# Designing a minibinder against KdpE

The target is the two-component system response regulator KdpE from Betaproteobacteria.

Target sequence: MVEDESQIRRFVRKALEDEGCQVFEAASCGQGLIEAGTRKPDLIILDLGLPDRSGLDFITDLRGWSTVPILVLSARSNEEDKIDALDRGADDYLTKPFGIGELMARTRALLRRQAQAGEAASPLFQFGSVTVDQSRRIVTRAGAPVRLTPIEYRLLCVLLANAGKVITQRHLLRDVWGPAYVDSTHYLRIYVGHLRQKLEDDPAQPRHFVTETGVGYRFQP

Starting binder sequence: PPPAFRRAAGRIRILIISSRADAAPSREDIRRYEEALRVYREALGRDEDSGSLSPYLATIARVIRASPASPADLRKLRRALRALARAAR

The predicted pose of the binder on its target:
Amino acid sequence: MVEDESQIRRFVRKALEDEGCQVFEAASCGQGLIEAGTRKPDLIILDLGLPDRSGLDFITDLRGWSTVPILVLSARSNEEDKIDALDRGADDYLTKPFGIGELMARTRALLRRQAQAGEAASPLFQFGSVTVDQSRRIVTRAGAPVRLTPIEYRLLCVLLANAGKVITQRHLLRDVWGPAYVDSTHYLRIYVGHLRQKLEDDPAQPRHFVTETGVGYRFQP
Amino acid sequence: PPPAFRRAAGRIRILIISSRADAAPSREDIRRYEEALRVYREALGRDEDSGSLSPYLATIARVIRASPASPADLRKLRRALRALARAAR
Repeated sequence: MVEDESQIRRFVRKALEDEGCQVFEAASCGQGLIEAGTRKPDLIILDLGLPDRSGLDFITDLRGWSTVPILVLSARSNEEDKIDALDRGADDYLTKPFGIGELMARTRALLRRQAQAGEAASPLFQFGSVTVDQSRRIVTRAGAPVRLTPIEYRLLCVLLANAGKVITQRHLLRDVWGPAYVDSTHYLRIYVGHLRQKLEDDPAQPRHFVTETGVGYRFQP
Repeated sequence: PPPAFRRAAGRIRILIISSRADAAPSREDIRRYEEALRVYREALGRDEDSGSLSPYLATIARVIRASPASPADLRKLRRALRALARAAR
């Protein structure tokens, strides 16, 4: 288990180098902004240390000119900072302490999304026994039509467009219901429940529409 | 598709950043900032996308101004940054 800042960085560096990655380090967020431009990384791992806001400001600053994926390493007690980081443009988080398997899984997911962004969009999306035809607004499960309300369909499409990425409750509410509803988390919970009942094999043990407690939701294909 | 960490063209590049208040830049940091500005100036000369370069240049200028480095080092870096900003116009 990785417990202090320097041990965490060494652990992460070694794990990534063992997988064949070229790893660069920055000791501060200011240096990080310079290195992000000169090293042209495929992924940034941002270690949110003690409670200070320089890491959150880094995300805001970087997003003024870069779309490179950001994986945030966060302590469990920093729930508000996780949400703020995602709202400012971070792509995912990993709560300390974490194992190598979880680190690598989130890293692979973020890098895979970048590769997919360069491919032509498929008109059909498939997961489990569900097929979604976005051009016709048709959803089937095991070949049978599934009826979604306009809000349910909109929520599904936002989640599909961000497959693998955690989306905060605030972002989902804004994108699906609009800016006036960003605090109406009970609507979101209800409609995610509806998607689970209609599209999951077992709504009580969802495999695709996953809750990220205290943060938001993730669609896993 | 190939694994996320292996590709034909080269290695996956990952940057790890500590989230701390900025410390005073070391002499090596200053050399790296000068290197970054030099590379950036060369990229402008190669007719690269100037749109994305302009916000990056603004970010570098802000970072340099916020640094508690020696006045001589900061003047040198500011002079180089102004030359890059003028060349980017």

All structures and outcomes here are a model's predictions, plausible but never measured.

## 1. I14F and Y56W

The starting design is the first baseline. In the binder's strand, Ile14 lies against the target's Leu16, Cys21, Leu43 and Ile45. Tyr56, in its third helix, touches the target's Gly37 and Trp65 and hydrogen-bonds to the Ile34 backbone.

The pair is predicted to be neutral, so the baseline stays. Phe14 adds the target's Thr107, and Trp56 adds Thr38 while moving the hydrogen bond to the Leu33 backbone. Small packing losses elsewhere may offset these gains.

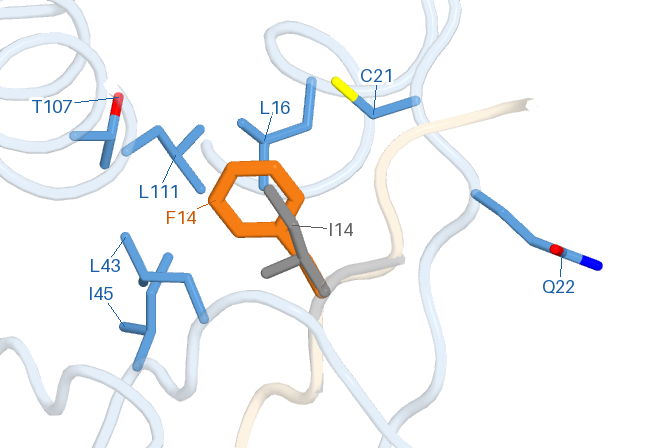
I14F near the target's Leu16, Leu43, Ile45 and Thr107, with the old side chain gray, the new one orange and target residues blue. Each close-up shows one of several predicted models, with close polar atoms joined by dashes; a bond that most other predictions lack is treated as absent in the text.

## 2. A4M and D22S

The binder's Ala4 only grazes the target's Arg108 and Leu111, and Asp22 has no lasting partner.

This variant scores level with the baseline and is set aside. Neither new side chain settles on the target, which probably explains the indifference.

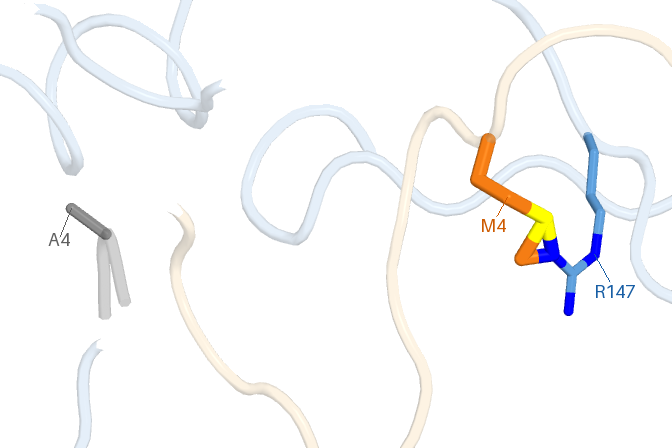
A4M and the target's Arg147, with the old binder overlaid on the new pose.

## 3. R32M and Y56W

Arg32, in the binder's second helix, has no stable target contact, while Tyr56 rests on the target's Gly37 and Trp65.

Predicted binding is essentially unchanged, and neither swap is kept. Met32 reaches the target's Gln31, Ile34 and Glu35, and Trp56 again bonds to the Leu33 backbone. Touching more residues need not improve a design.

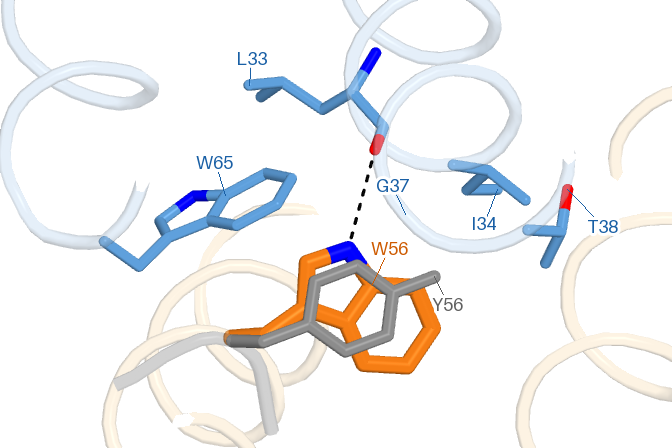
Y56W beside the target's Leu33, Ile34, Gly37 and Trp65.

## 4. R13Y and R20F

The binder's Arg13 lies on the target's Phe24 and hydrogen-bonds to Gln22 and the Arg39 backbone. Arg20 only brushes the target's Glu5 and Ala27.

The swaps are predicted to diminish binding and are dropped. The model cannot place this variant reliably. Tyrosine may lack the reach and hydrogen-bond donors of Arg13, though Phe20 could also contribute.

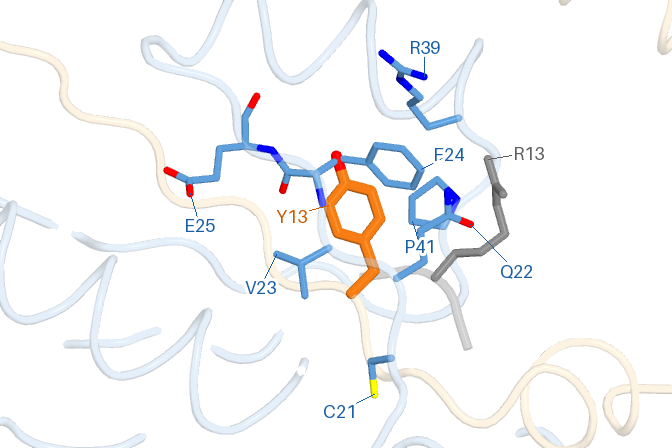
R13Y near the target's Gln22, Phe24 and Arg39, with the variant overlaid on the earlier pose.

## 5. R11Y, L15Q and A36L

The binder's Arg11 hydrogen-bonds to the target backbone at Gly20 and Cys21. Leu15 nestles among target residues including Phe24, Ala36, Pro41 and Ile44, and the binder's own Ala36 meets the target's Thr38.

The variant scores below the baseline, with an uncertain pose. A polar glutamine in Leu15's largely greasy site is one plausible cause among the three swaps.

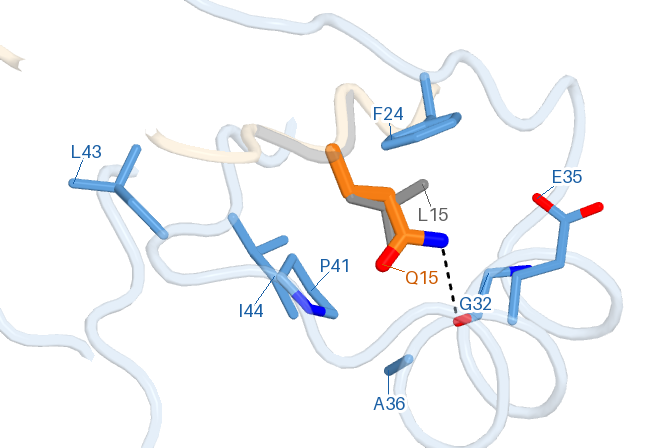
L15Q among the target's Phe24, Ala36, Pro41 and Ile44.

## 6. F5W, L15M and I60T

Phe5, in the binder's first helix, covers a target patch including Met104, Thr107 and Leu111. Leu15 sits between the target's Phe24 and Ile44, and Ile60 touches its Ile34.

The combination is predicted to be neutral and is not adopted. Trp5 and Thr60 keep the old partners. Met15 gives up contacts including Phe24 and Ile44 but gains the target's Arg39, while the binder's Ser19 adds hydrogen bonds. Position 15 seems to tolerate another long nonpolar chain.

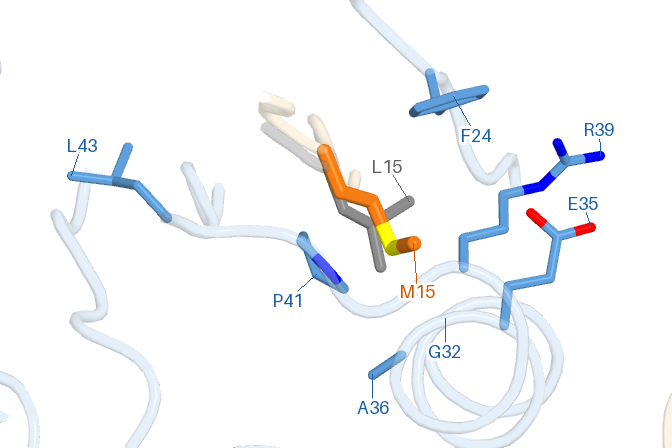
L15M near the target's Glu35, Ala36, Arg39 and Pro41, with the old binder overlaid on the new pose.

## 7. R11Y, R13E and L15V

The binder's Arg11 and Arg13 both donate hydrogen bonds to the target backbone, and Leu15 fills the site by the target's Phe24 and Ile44.

Together the swaps are predicted to be deleterious, and no dependable pose emerges. Glutamate cannot donate Arg13's bonds and would sit near the target's acidic Asp42, while valine may underfill its site. Tyr11, shared with variant 5, is also suspect.

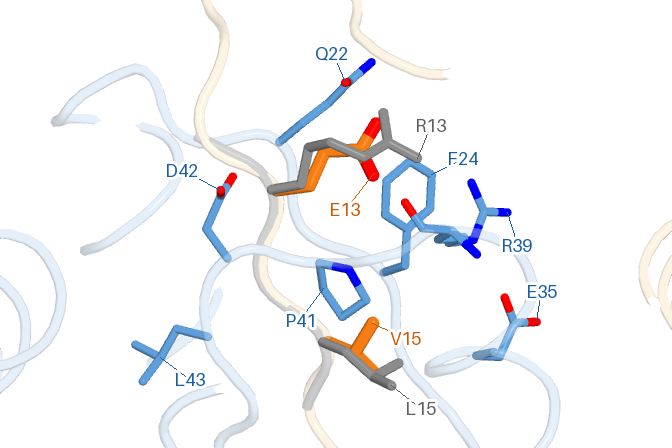
L15V and R13E near the target's Phe24, Glu35, Pro41 and Asp42.

## 8. I17L, A21F and R62Q

The binder's Ile17 is tucked against the target's Cys29, Gly32, Ile44, Leu46 and Phe58. Ala21 has no regular partner, and Arg62 forms a salt bridge with the target's Asp61.

This variant falls below the baseline, and its placement is unclear. Leucine may suit the strand less well than β-branched isoleucine, and glutamine lacks the charge for the salt bridge, but the effects cannot be separated.

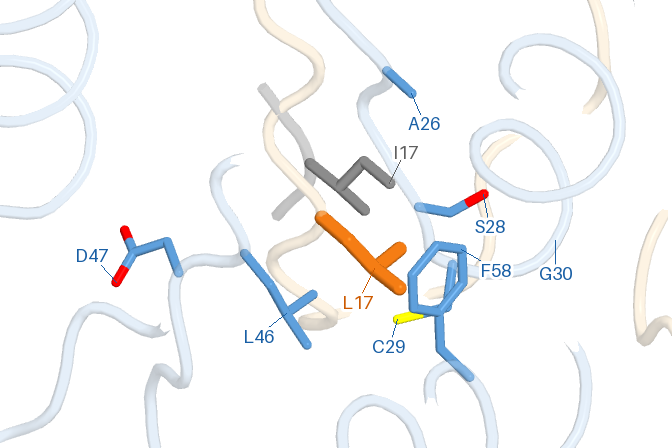
I17L near the target's Cys29, Leu46 and Phe58, with the variant overlaid on the earlier pose.

## 9. I12T, P55M and T59S

The binder's Ile12 contacts the target's Cys21, Asp42 and Leu111. In the third helix, Pro55 touches the target's Trp65 and Thr59 its Leu33.

The trio is predicted to boost binding and becomes the baseline. Thr12 keeps the same partners, Met55 spans the target's Gly64 and Trp65, and Ser59 trades Leu33 for a hydrogen bond to Trp65. A better grip on this tryptophan may explain the gain, although no swap is tested alone.

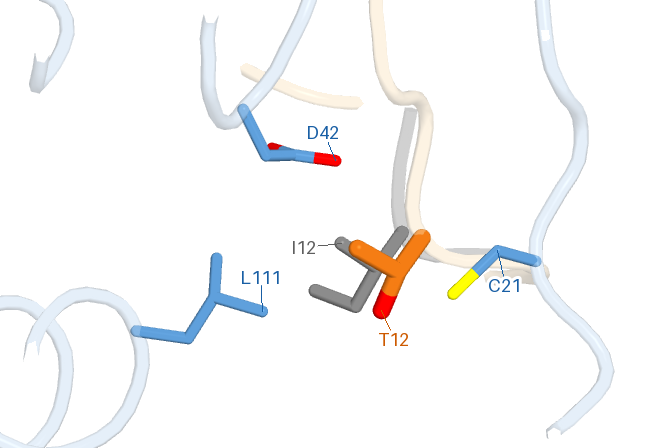
I12T beside the target's Cys21, Asp42 and Leu111, with the old binder overlaid on the new pose.

## 10. D29E and R62G

The binder's Asp29 skims the target's Gln31, and Arg62 pairs with its Asp61.

The variant scores below the baseline and is discarded. Glu29 remains just as marginal, whereas Gly62 loses contact altogether. The missing salt bridge is the likelier cause, and glycine may also loosen the helix.

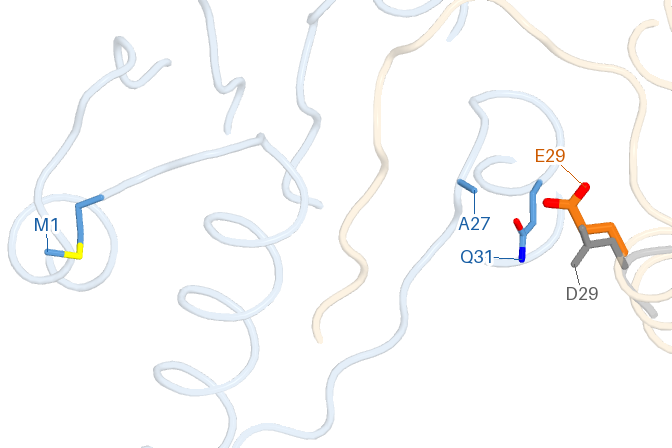
D29E near the target's Met1, Ala27 and Gln31.

## 11. F5L, R11K and I14K

In the current baseline, the binder's Phe5 no longer holds a target contact, and Arg11 simply rests on the target's Gln22. Ile14 still lies against the target's Leu16, Leu43 and Ile45.

Predicted binding drops sharply, and the model finds no convincing arrangement. Lys14 is the leading suspect because it would bury a charge in a hydrophobic site that accepted phenylalanine in variant 1.

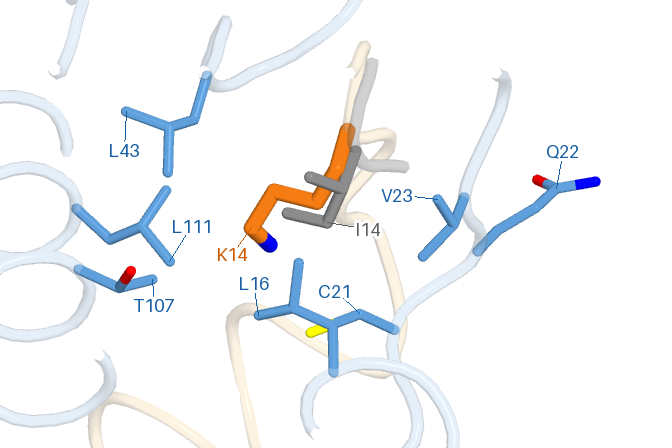
I14K among the target's Leu16, Cys21, Leu43 and Thr107.

## 12. R20M, A24L and R62F

The binder's Arg20 makes only glancing contacts, including the target's Ala27 and Asp52. Ala24 has no consistent partner, and Arg62 bridges to the target's Asp61.

These swaps are predicted to be deleterious and leave the pose unresolved. Phenylalanine cannot pair with a carboxylate, though the two loop swaps may share the blame.

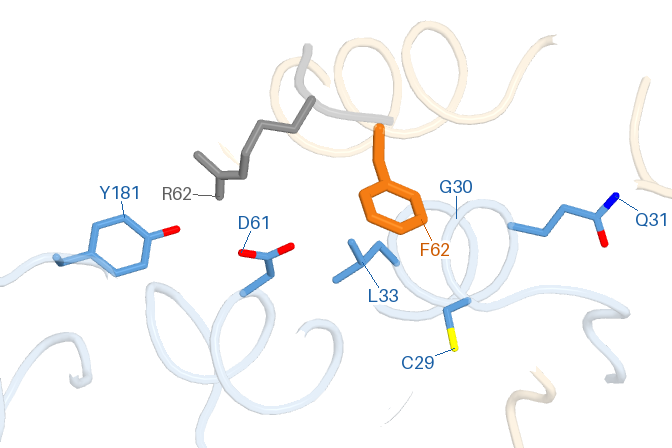
R62F near the target's Gly30, Leu33 and Asp61, with the variant overlaid on the earlier pose.

## 13. S19F and A36L

The binder's Ser19 touches the target's Leu48 and shares a backbone hydrogen bond with Asp47. The binder's Ala36 meets the target's Thr38.

The variant scores below the baseline, without a trustworthy pose. Both swaps add bulk, so crowding is possible. A36L also appeared in variant 5, but is isolated in neither.

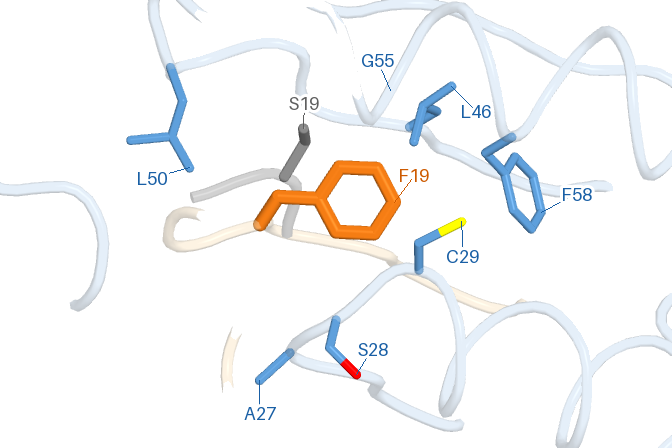
S19F near the target's Cys29, Leu46, Leu50 and Phe58.

## 14. R32E, G51F and R62H

The binder's Arg32 now forms a salt bridge with the target's Glu35, despite lying near its Arg39. Gly51 makes no firm contact, and Arg62 pairs with the target's Asp61.

The set is predicted to diminish binding and is not kept. Glu32 hydrogen-bonds to the target's Gln31 but faces the like charge of Glu35. Phe51 merely grazes the target's Gly64, as His62 does Asp61. The lost salt bridges probably outweigh these gains.

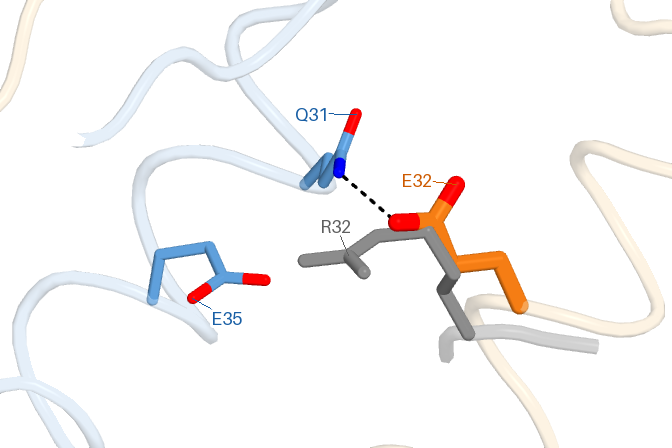
R32E beside the target's Gln31 and Glu35, with the old binder overlaid on the new pose.

## 15. A23S and Y56F

The binder's Ala23 has no settled partner. Tyr56 lies on the target's Gly37 and Trp65, hydrogen-bonding to the Ile34 backbone.

This pair is predicted to be strongly beneficial and becomes the baseline. Ser23 stays out of contact, and Phe56 keeps the packing without the hydrogen bond. The binder's second helix gains contacts with the target's Gln31, Thr38 and Arg39.

Losing the hydroxyl may let the helices seat better, whereas Trp56 kept a backbone bond and brought no gain in variants 1 and 3. The contacts do not fully explain so large a change, and Ser23 may contribute.

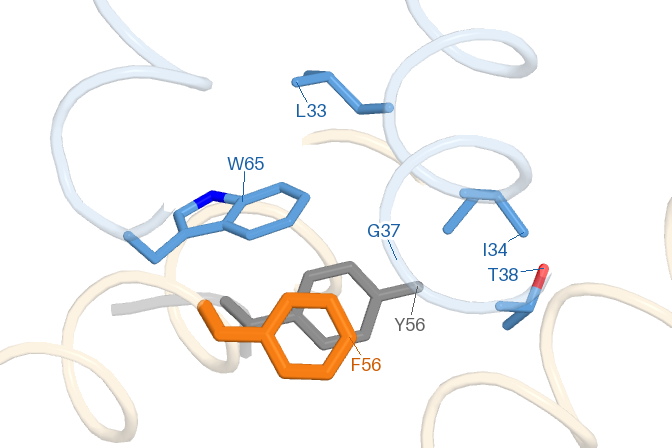
Y56F beside the target's Ile34, Gly37 and Trp65.

## 16. R6V and R62Q

The binder's Arg6 has no persistent target contact, while Arg62 keeps its salt bridge to the target's Asp61.

The variant scores far below the baseline and cannot be positioned with confidence. Every variant replacing Arg62 fares worse, which implicates the salt bridge, though each carries other swaps too.

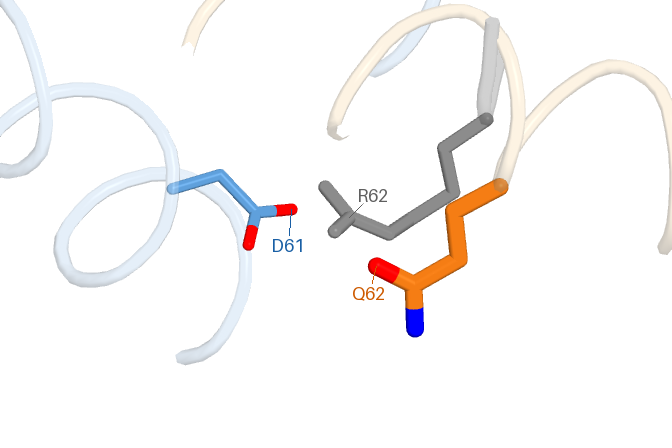
R62Q and the target's Asp61.

## What the predictions favor

The best design is variant 15, which carries I12T, A23S, P55M, Y56F and T59S. It scores far above the start, with a confidently modelled interface.

Final binder sequence: PPPAFRRAAGRTRILIISSRADSAPSREDIRRYEEALRVYREALGRDEDSGSLSMFLASIARVIRASPASPADLRKLRRALRALARAAR

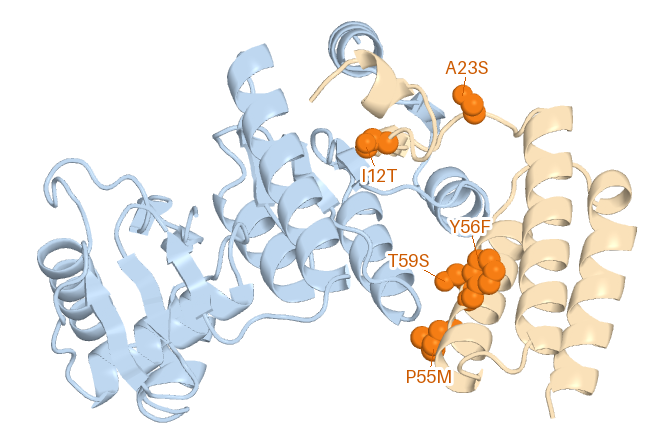
The final complex, with the target pale blue, the binder pale orange and side chains that differ from the start as orange spheres.

The predictions favor a binder strand that pairs with the target backbone on both sides, along Gln22 to Ala26 and Asp42 to Asp47. Binder positions 14 to 17 suit hydrophobic side chains, with phenylalanine apparently tolerated at 14 and methionine at 15. Flanking them, Arg13 hydrogen-bonds to the target's Arg39 backbone and Ser18 to its Arg9.

The binder's helices cover the target's Ile34, Thr38 and Trp65. Around that tryptophan, the favored set is methionine at binder position 55, phenylalanine at 56 and a small hydrogen-bonding serine at 59. Arg62 facing the target's Asp61 looks worth keeping, as does Arg32 facing Glu35 in the later designs.

The predictions argue against charged or polar side chains at binder positions 14 and 15, an acid at 32, added bulk at 19 or 36, and replacing Arg13 or Arg62. Each warning is an inference from swaps made in combination.